# A nanobody against a Loktanella ArsR-type domain

The target is an HTH arsR-type domain-containing protein from Loktanella, possibly just one domain of it: MIMDENALAAAATVLHEMGGTVRLSVLCALRGGPRTVSQLQGAVDVPQALVSNHLRRLRAAGLVRSDRSPDDARIIFYSIADDRIHRVLDALSL

The starting binder is a nanobody (VHH): QVQLVETGGGLVQAGGSLRLSCAASGNTFGILLMGWYRQAPGKQRELVAAIDDDGYTYYADSVQGRFTISRDNAKNAVYLQMNSLTPEDTAVYFCNAKKLLSPRSGRFEKYWGQGTQVTVSS

A model of the two together, with the target as the first chain:
């Protein structure tokens, strides 16, 4: 099978972004459903500013998305935006 | 097991500078965050600065703009450059490393150095 260079580069980017230890931990915490930054900080146990920076990076890469709460627009929930993330985490027994 | 060794503390005049160093050795795989805490007499230990495995940094408000944390991945070391020191910065500074054992469960191990005294005279 001849591999598409664009598809390979895209896959390498996804794996690179997932490979940060904080970002991987955030993705694992998001498997259980949407989370706020405060909830993710509790799960990963690093300063909230670091969680926010990693979420921005994950969102820029298309791996997570953010949505405002319908009940309170000041509240932002993050969730996994790419179903492949679940499959990769499963393959790693995570 | 991770061992942390701090160096660089001492006595300095107000307005002066010091650079703290912390070298990590042993089983360092999985360390997601390294940083510096400080504890002044009669006060609780507080996080001063931290840097993660991608180089993102955190600073406490009281040191923002005066302290700079950096990391040398080849040496498994972190540094804290402390400028414009004031007597309120006087404390024992502890290097800390947080190692993630399980992303799914969120279990961590924390490792501490023995601390290095920083004294800022007026």
């Amino acid at each position: 099978m001849i591999m598409d260079e664009n598809a390979l580069a895209a896959a390498a980017t996804v794996l690179h972004e997932m490979g940060g230890t904080v970002r991987l931990s955030v993705l694992c915490a998001l498997r259980g459903g949407p989370r706020t930054v405060s909830q993710l900080q509790g799960a990963v146990d690093v300063p909230q500013a670091l969680v926010s920076n990693h979420l921005r990076r994950l969102r820029a890469a298309g791996l997570v998305r953010s949505d405002r709460s319908p009940d309170d627009a000041r509240i932002i929930f993050y969730s996994i935006a790419d179903d492949r993330i679940h499959r990769v985490l499963d393959a790693l027994s995570l | 097991q991770v061992q942390l060794v701090e160096t660089g503390g001492g006595l300095v005049q107000a307005g002066g500078s010091l650079r703290l160093s912390c070298a990590a050795s042993g089983n360092t795989f999985g360390i997601l965050l390294m940083g510096w805490y400080r504890q002044a007499p009669g006060k609780q230990r507080e996080l001063v600065a931290a840097i993660d495995d991608d180089g993102y940094t955190y600073y406490a408000d009281s040191v923002q703009g005066r302290f700079t944390i950096s990391r040398d991945n080849a040496k498994n070391a972190v540094y804290l450059q402390m400028n414009s020191l004031t007597p309120e910065d006087t404390a024992v500074y502890f290097c800390n490393a947080k190692k993630l054992l399980s992303p799914r469960s969120g279990r961590f191990e924390k490792y501490w150095g023995q601390g290095t005294q920083v004294t800022v005279s007026s």

The site on the target includes helical residues T21, V22, R23, S25, C28, A29, A43, V44, A49, L50, N53, H54 and R57, and loop residues G20, D45, V46, P47, S93 and L94. The nanobody meets it with all three binding loops, CDR1, CDR2 and CDR3. Residues are numbered sequentially along each chain, not by an antibody scheme.

None of these binders has been made or assayed; all structures and effects on binding are predictions. Each step makes one edit to the binder and is compared with the running best, initially the starting design.

## CDR1 and CDR3 near the target's V46 and T21

Step 1 makes L33S in CDR1, and predicted affinity falls sharply. The leucine rests against the target's V46, whereas the serine variant cannot be placed on the target with any confidence. Serine is small and polar, so the likely cost is a lost hydrophobic contact, though there is no reliable structure to show it. L33 stays.

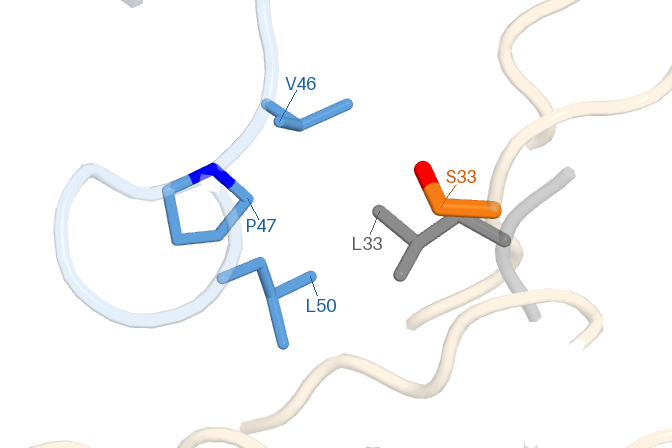
L33S beside target V46, P47 and L50, with the old side chain in gray, the new one in orange and target residues in blue. These views use one predicted model apiece and draw its polar contacts as dashes; the description keeps to bonds found in a majority of the models.

In step 2, L100V in CDR3 improves predicted binding. Leucine and valine both only graze the target's T21 and S25, so the contacts do not explain the gain. The shorter, beta-branched valine may suit the shape of the loop. V100 joins the running best.

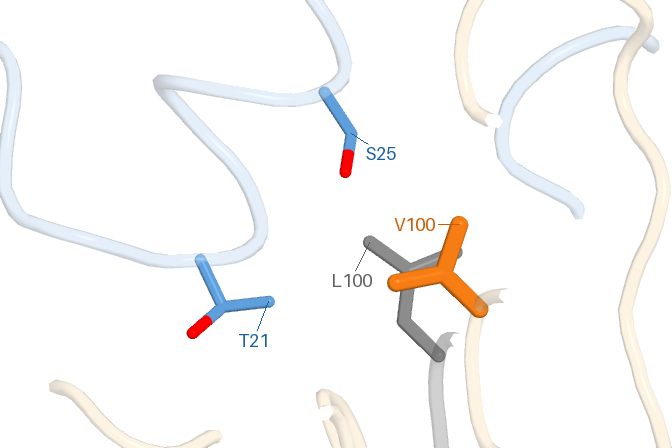
L100V with target T21 and S25.

## CDR2 at the target's R23

Step 3 tries D54Y in CDR2, and the variant is predicted to bind far more weakly. The aspartate forms salt bridges with the target's R23 and R57 and lies against its H54. Tyrosine hydrogen-bonds to the target backbone at H16 and touches G19, G20, R23 and H54, while the binder's V100 settles against T21. These new contacts apparently cannot replace a negative charge beside the arginines. D54 is kept.

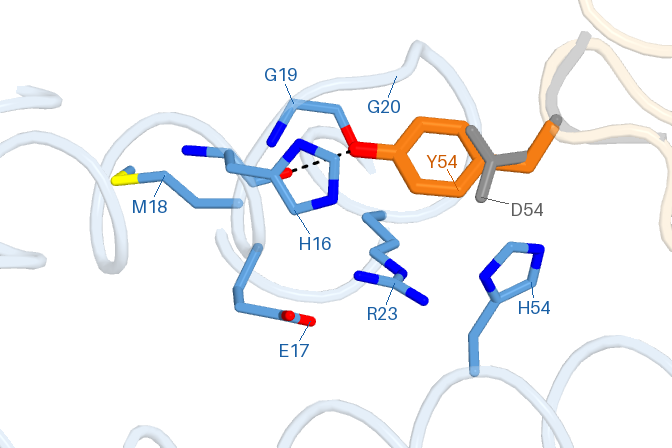
D54Y with target H16 to G20, R23 and H54.

## CDR3 around the target's D45

Step 4, F108L in CDR3, reduces predicted binding. In this running best the phenylalanine has no persistent contact with the target, while leucine reaches the target's V44 and D45. The contacts therefore do not account for the loss; the ring might help support the binder's own loop. F108 remains.

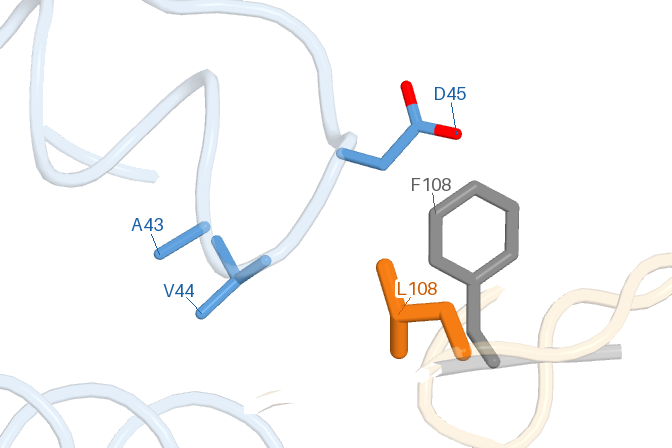
F108L with target A43, V44 and D45.

With K98A in step 5, also in CDR3, predicted affinity decreases steeply. The lysine lies along the target's D45, pairing with its charge and hydrogen-bonding to its backbone. Alanine keeps none of this. In CDR2, D53 also loses its contact and backbone hydrogen bond with the target's T21, and D54 loses its salt bridge to R57. This suggests that K98 helps seat the whole binder, and the edit is dropped.

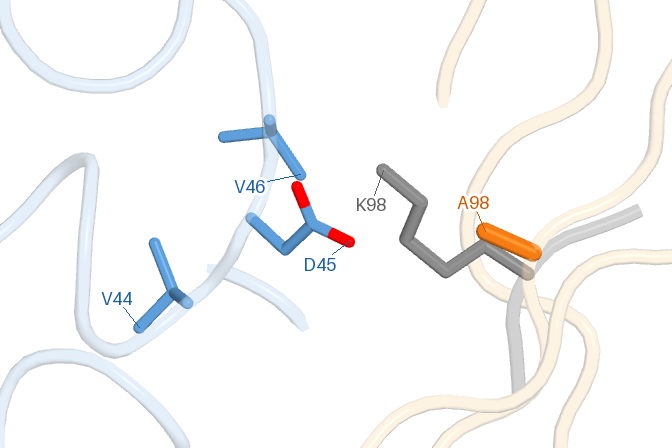
K98A with target V44, D45 and V46.

## CDR1 and the base of CDR3

Step 6 introduces G30T in CDR1 and leaves predicted binding essentially unchanged. Either residue merely brushes the target's T21, so the position seems peripheral, with room for a small side chain but little to gain from one. The running best keeps G30.

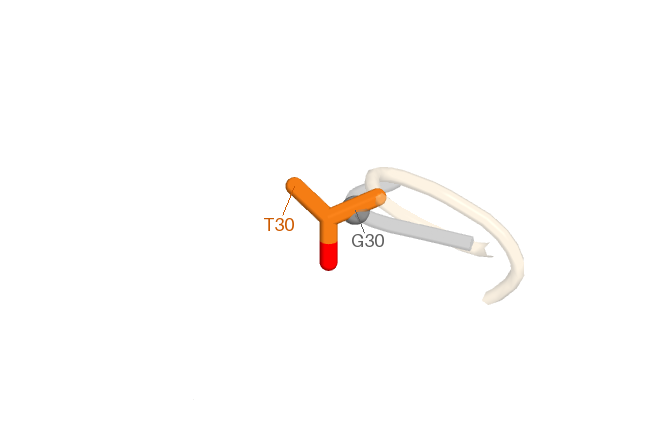
G30T, with no target residue close enough to be drawn.

Step 7 makes K98I, which is predicted to be harmful. Isoleucine still touches the target's D45, and the binder's F108 picks up a contact with A43, but the lysine's salt bridge and hydrogen bond are gone. Read alongside alanine, which fares worse, this suggests that bulk does part of the job and the charged amine does the rest. K98 stays.

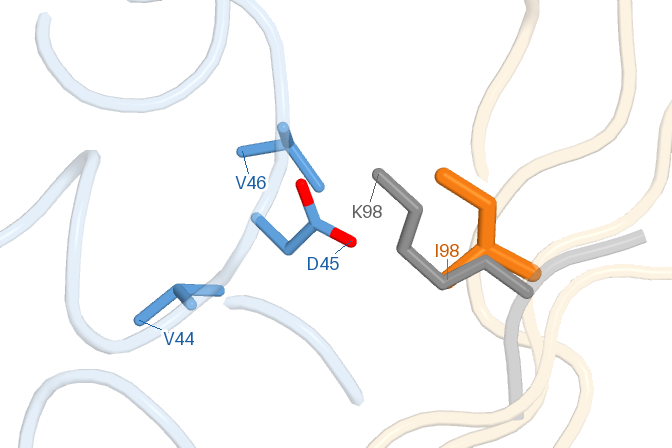
K98I with target V44, D45 and V46.

Predicted affinity falls with L32I, the CDR1 edit of step 8. Leucine covers the target's T21 and V22, whereas isoleucine contacts only T21. The salt bridge from the binder's D54 to the target's R57 also disappears. The isomers are equal in size, so shape is the probable cause: branching near the backbone may keep isoleucine from reaching V22. The edit is discarded.

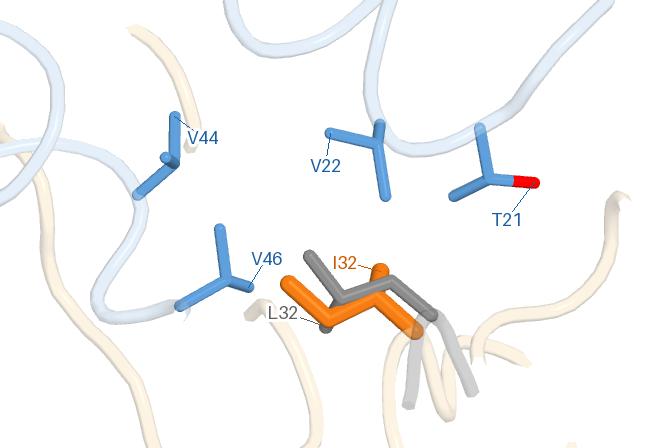
L32I with target T21, V22, V44 and V46.

Step 9 tries L32F, and this variant is predicted to bind more tightly. Phenylalanine keeps the contacts with the target's T21 and V22 and extends to V46. There is a price in CDR2, where D52 loses touch with the target's V22 and D53 gives up its close fit and backbone hydrogen bond to T21. Covering more of this largely nonpolar patch appears to outweigh those losses, in keeping with the poorer result when isoleucine covers less. F32 is carried forward.

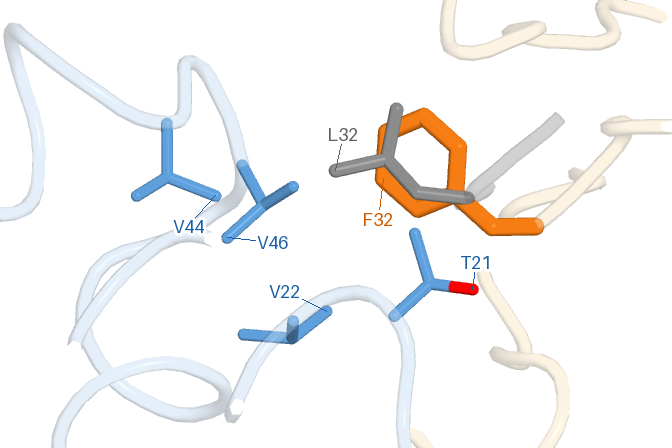
L32F with target T21, V22, V44 and V46.

## CDR2 at the target's N53 and H54

Step 10, Y56Q in CDR2, is predicted to be harmless, with no clear gain either. Tyrosine leans on the target's N53 and H54, and glutamine retains the contact with H54. An aromatic ring thus seems dispensable if the replacement can still lie along the histidine. The running best retains Y56.

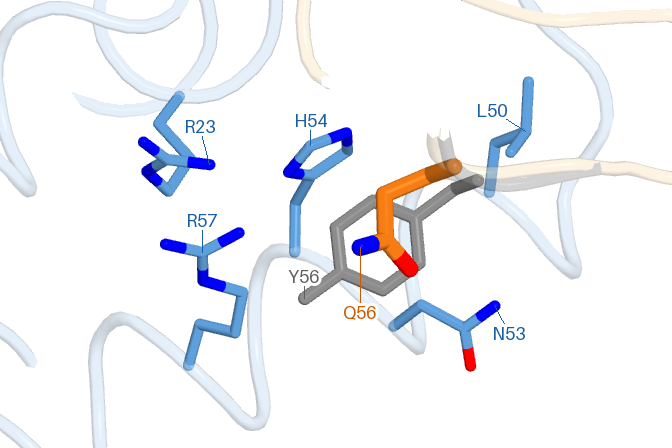
Y56Q with target R23, L50, N53, H54 and R57.

For Y56N in step 11, predicted binding is greatly reduced. Asparagine hydrogen-bonds to the target's N53 and H54 in place of the tyrosine's packing against them. It is just one methylene shorter than the tolerated glutamine, so reach may matter. Hydrogen bonds can also yield little net benefit, because polar groups must give up water to form them. Y56 stays.

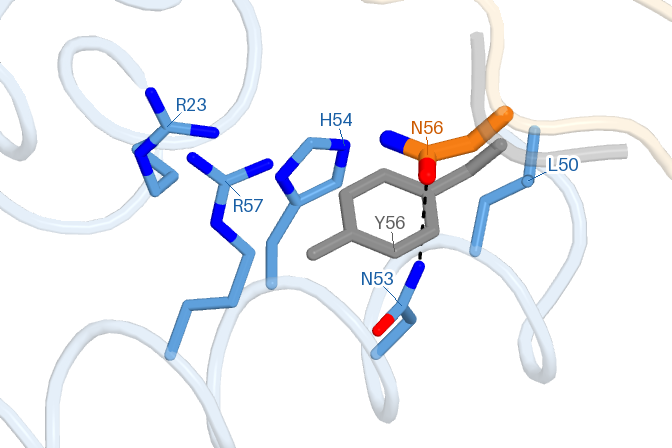
Y56N with target R23, L50, N53, H54 and R57.

## Around the target's V44 and P47

Step 12 repeats F108L, now with F32 present, and predicted affinity decreases. Here the phenylalanine rests on the target's V44, while leucine touches D45 instead. Trading a nonpolar partner for a charged one could contribute, but leucine also loses in step 4, where it does reach V44. A role for the ring in shaping CDR3 would fit both results. F108 is retained.

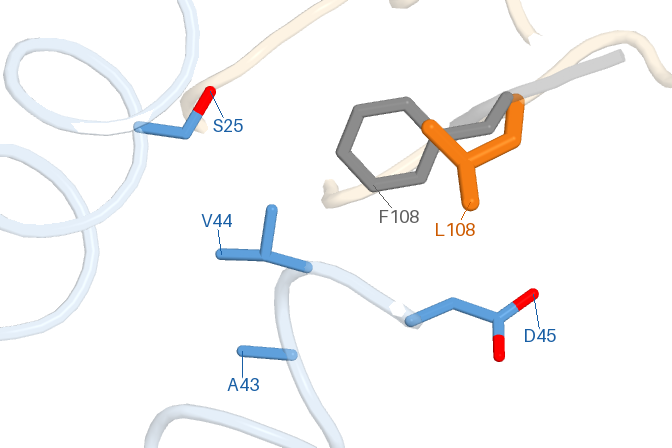
F108L with target S25, A43, V44 and D45.

Step 13 makes Y58V in CDR2, and predicted affinity holds about steady. Tyrosine contacts the target's P47. Valine contacts P47, A49 and L50, and the binder's L33 now meets L50 too. This nonpolar stretch seems to accept either side chain, and the wider set of neighbours brings no clear advantage. Y58 remains in the running best.

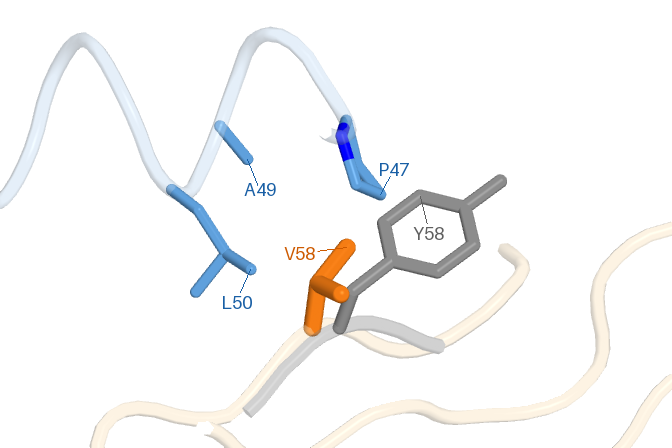
Y58V with target P47, A49 and L50.

## Near the target's H54 and C-terminus

D52F, the CDR2 edit of step 14, is predicted to be very harmful. The aspartate hydrogen-bonds to the target's H54, and with phenylalanine no dependable binding arrangement emerges. The ring cannot make that bond and may be too bulky for the space, but the two explanations cannot be separated. D52 is kept.

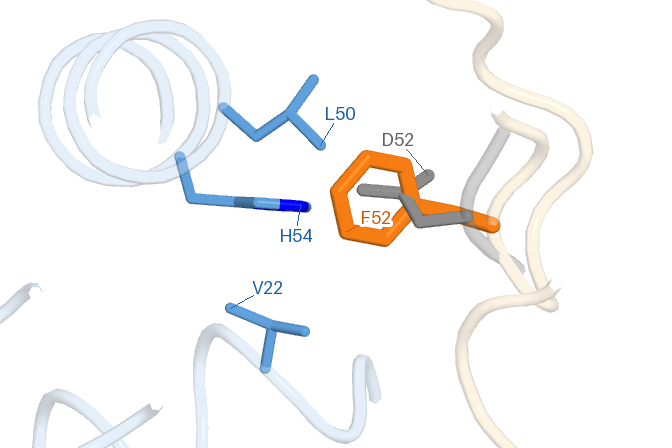
D52F with target V22, L50 and H54.

Step 15 makes R104F in CDR3, and predicted affinity drops a long way. Arginine lies against the target's last residue, L94, and hydrogen-bonds to its backbone. The phenylalanine variant's position on the target is too uncertain to interpret. Plausibly this chain end favors a long, flexible hydrogen-bond donor over a rigid hydrophobic ring. R104 stays.

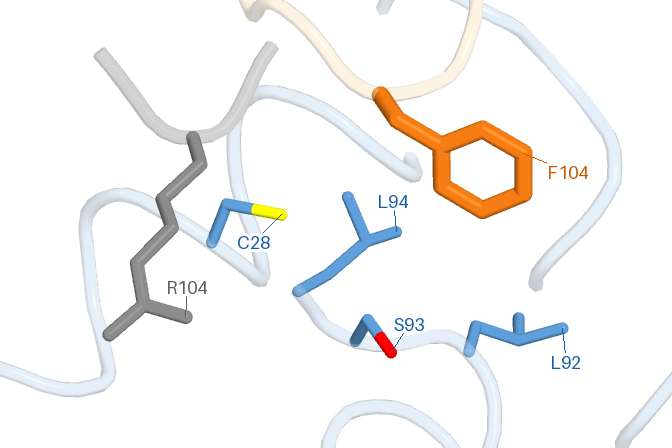
R104F, with the variant laid onto the earlier design's pose, beside target C28, L92, S93 and L94.

## CDR3 along the target's S25–A29 helix

With G106L in step 16, predicted affinity rises. Glycine, which has no side chain, scarcely reaches the target's A43. Leucine sits against the target's S25 and A29, and the binder's K98 regains close contact with D45. Small helix residues leave room above them, which the leucine probably fills, perhaps steadying CDR3 as well. L106 enters the running best.

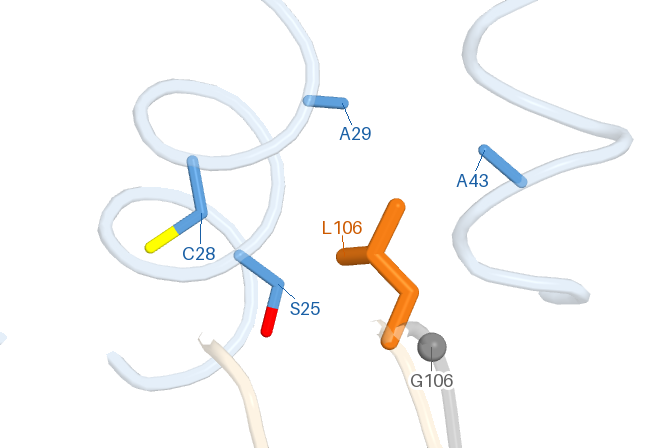
G106L with target S25, C28, A29 and A43.

## CDR2 beside the target's arginines

Step 17 tests Y56K, and the variant is predicted to bind more weakly. Tyrosine contacts the target's N53 and H54; lysine keeps only N53 and brings a positive charge close to R57. The binder's D54 regains its salt bridge with R57, but repulsion and the lost histidine contact probably outweigh it. Glutamine, which is neutral and lies along H54, avoids both problems. Y56 is retained.

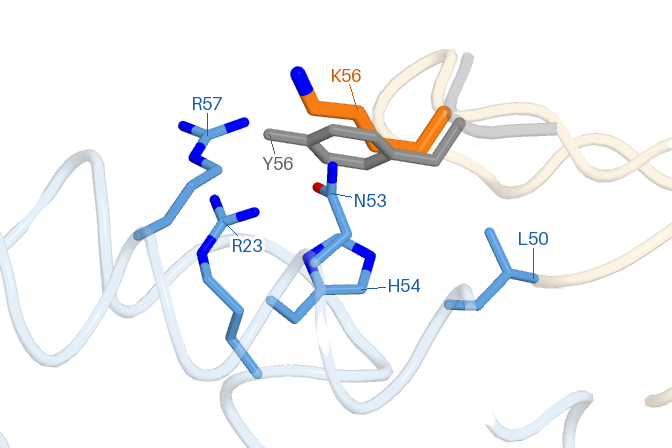
Y56K with target R23, L50, N53, H54 and R57.

Step 18 returns to D54Y, now with F32 and L106 present, and predicted binding is reduced. The aspartate's salt bridge to the target's R23 and its contact with H54 give way to a hydrogen bond with the H16 backbone and contacts with G19 and G20. Elsewhere, the binder's D53 hydrogen-bonds to the target's T21 backbone, Y56 hydrogen-bonds to R23, and Y58 touches A49. The penalty is milder than in step 3, but again the new contacts seem not to repay the lost charge. D54 stays.

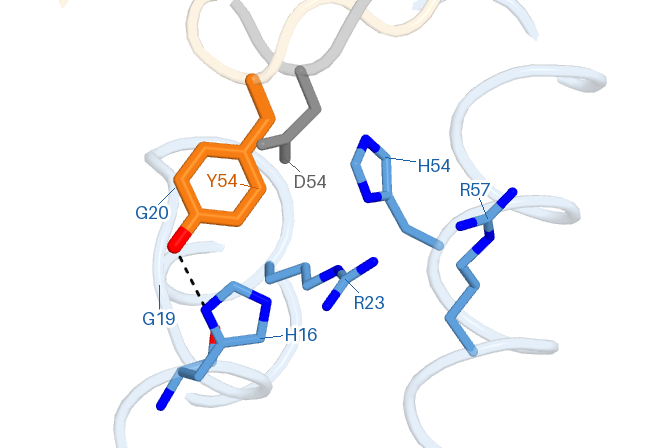
D54Y with target H16, G19, G20, R23, H54 and R57.

## The assembled interface

The best design overall carries L32F, L100V and G106L. It is predicted to bind far more tightly than the starting nanobody, although confidence in its modelled interface is only moderate.

Its sequence is: QVQLVETGGGLVQAGGSLRLSCAASGNTFGIFLMGWYRQAPGKQRELVAAIDDDGYTYYADSVQGRFTISRDNAKNAVYLQMNSLTPEDTAVYFCNAKKVLSPRSLRFEKYWGQGTQVTVSS

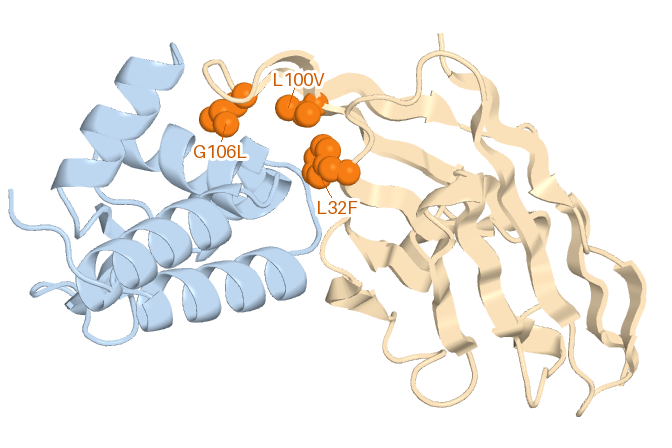
The whole final complex, with the target in pale blue, the binder in pale orange and the side chains that differ from the start as orange spheres.

## What this target wants from a binder

The predictions favor hydrophobic coverage held in place by matched polar groups. Binder position 32 does best with an aromatic ring spanning the target's T21, V22 and V46, with leucine at 33 also on V46. In CDR3, leucine at 106 covers the target's S25 and A29, valine beats leucine at 100 near T21, and phenylalanine beats leucine at 108 near V44.

Among the polar positions, the predictions favor lysine at 98 for the target's D45, aspartate at 54 for R23, aspartate at 52 for H54, and arginine at 104 beside L94. The binder's D53 and K110 also engage the target's T21 and D45, respectively, but no edit probes their importance. There is some freedom at position 30 (glycine or threonine), 56 (tyrosine or glutamine) and 58 (tyrosine or valine).

The predictions argue against aromatic replacements at 52, 54 and 104, nonpolar residues at 98, serine at 33 and isoleucine at 32. At 56, they disfavor both the short asparagine and a positive charge near the target's R57. Added contacts alone are a poor guide, especially when they cost a salt bridge.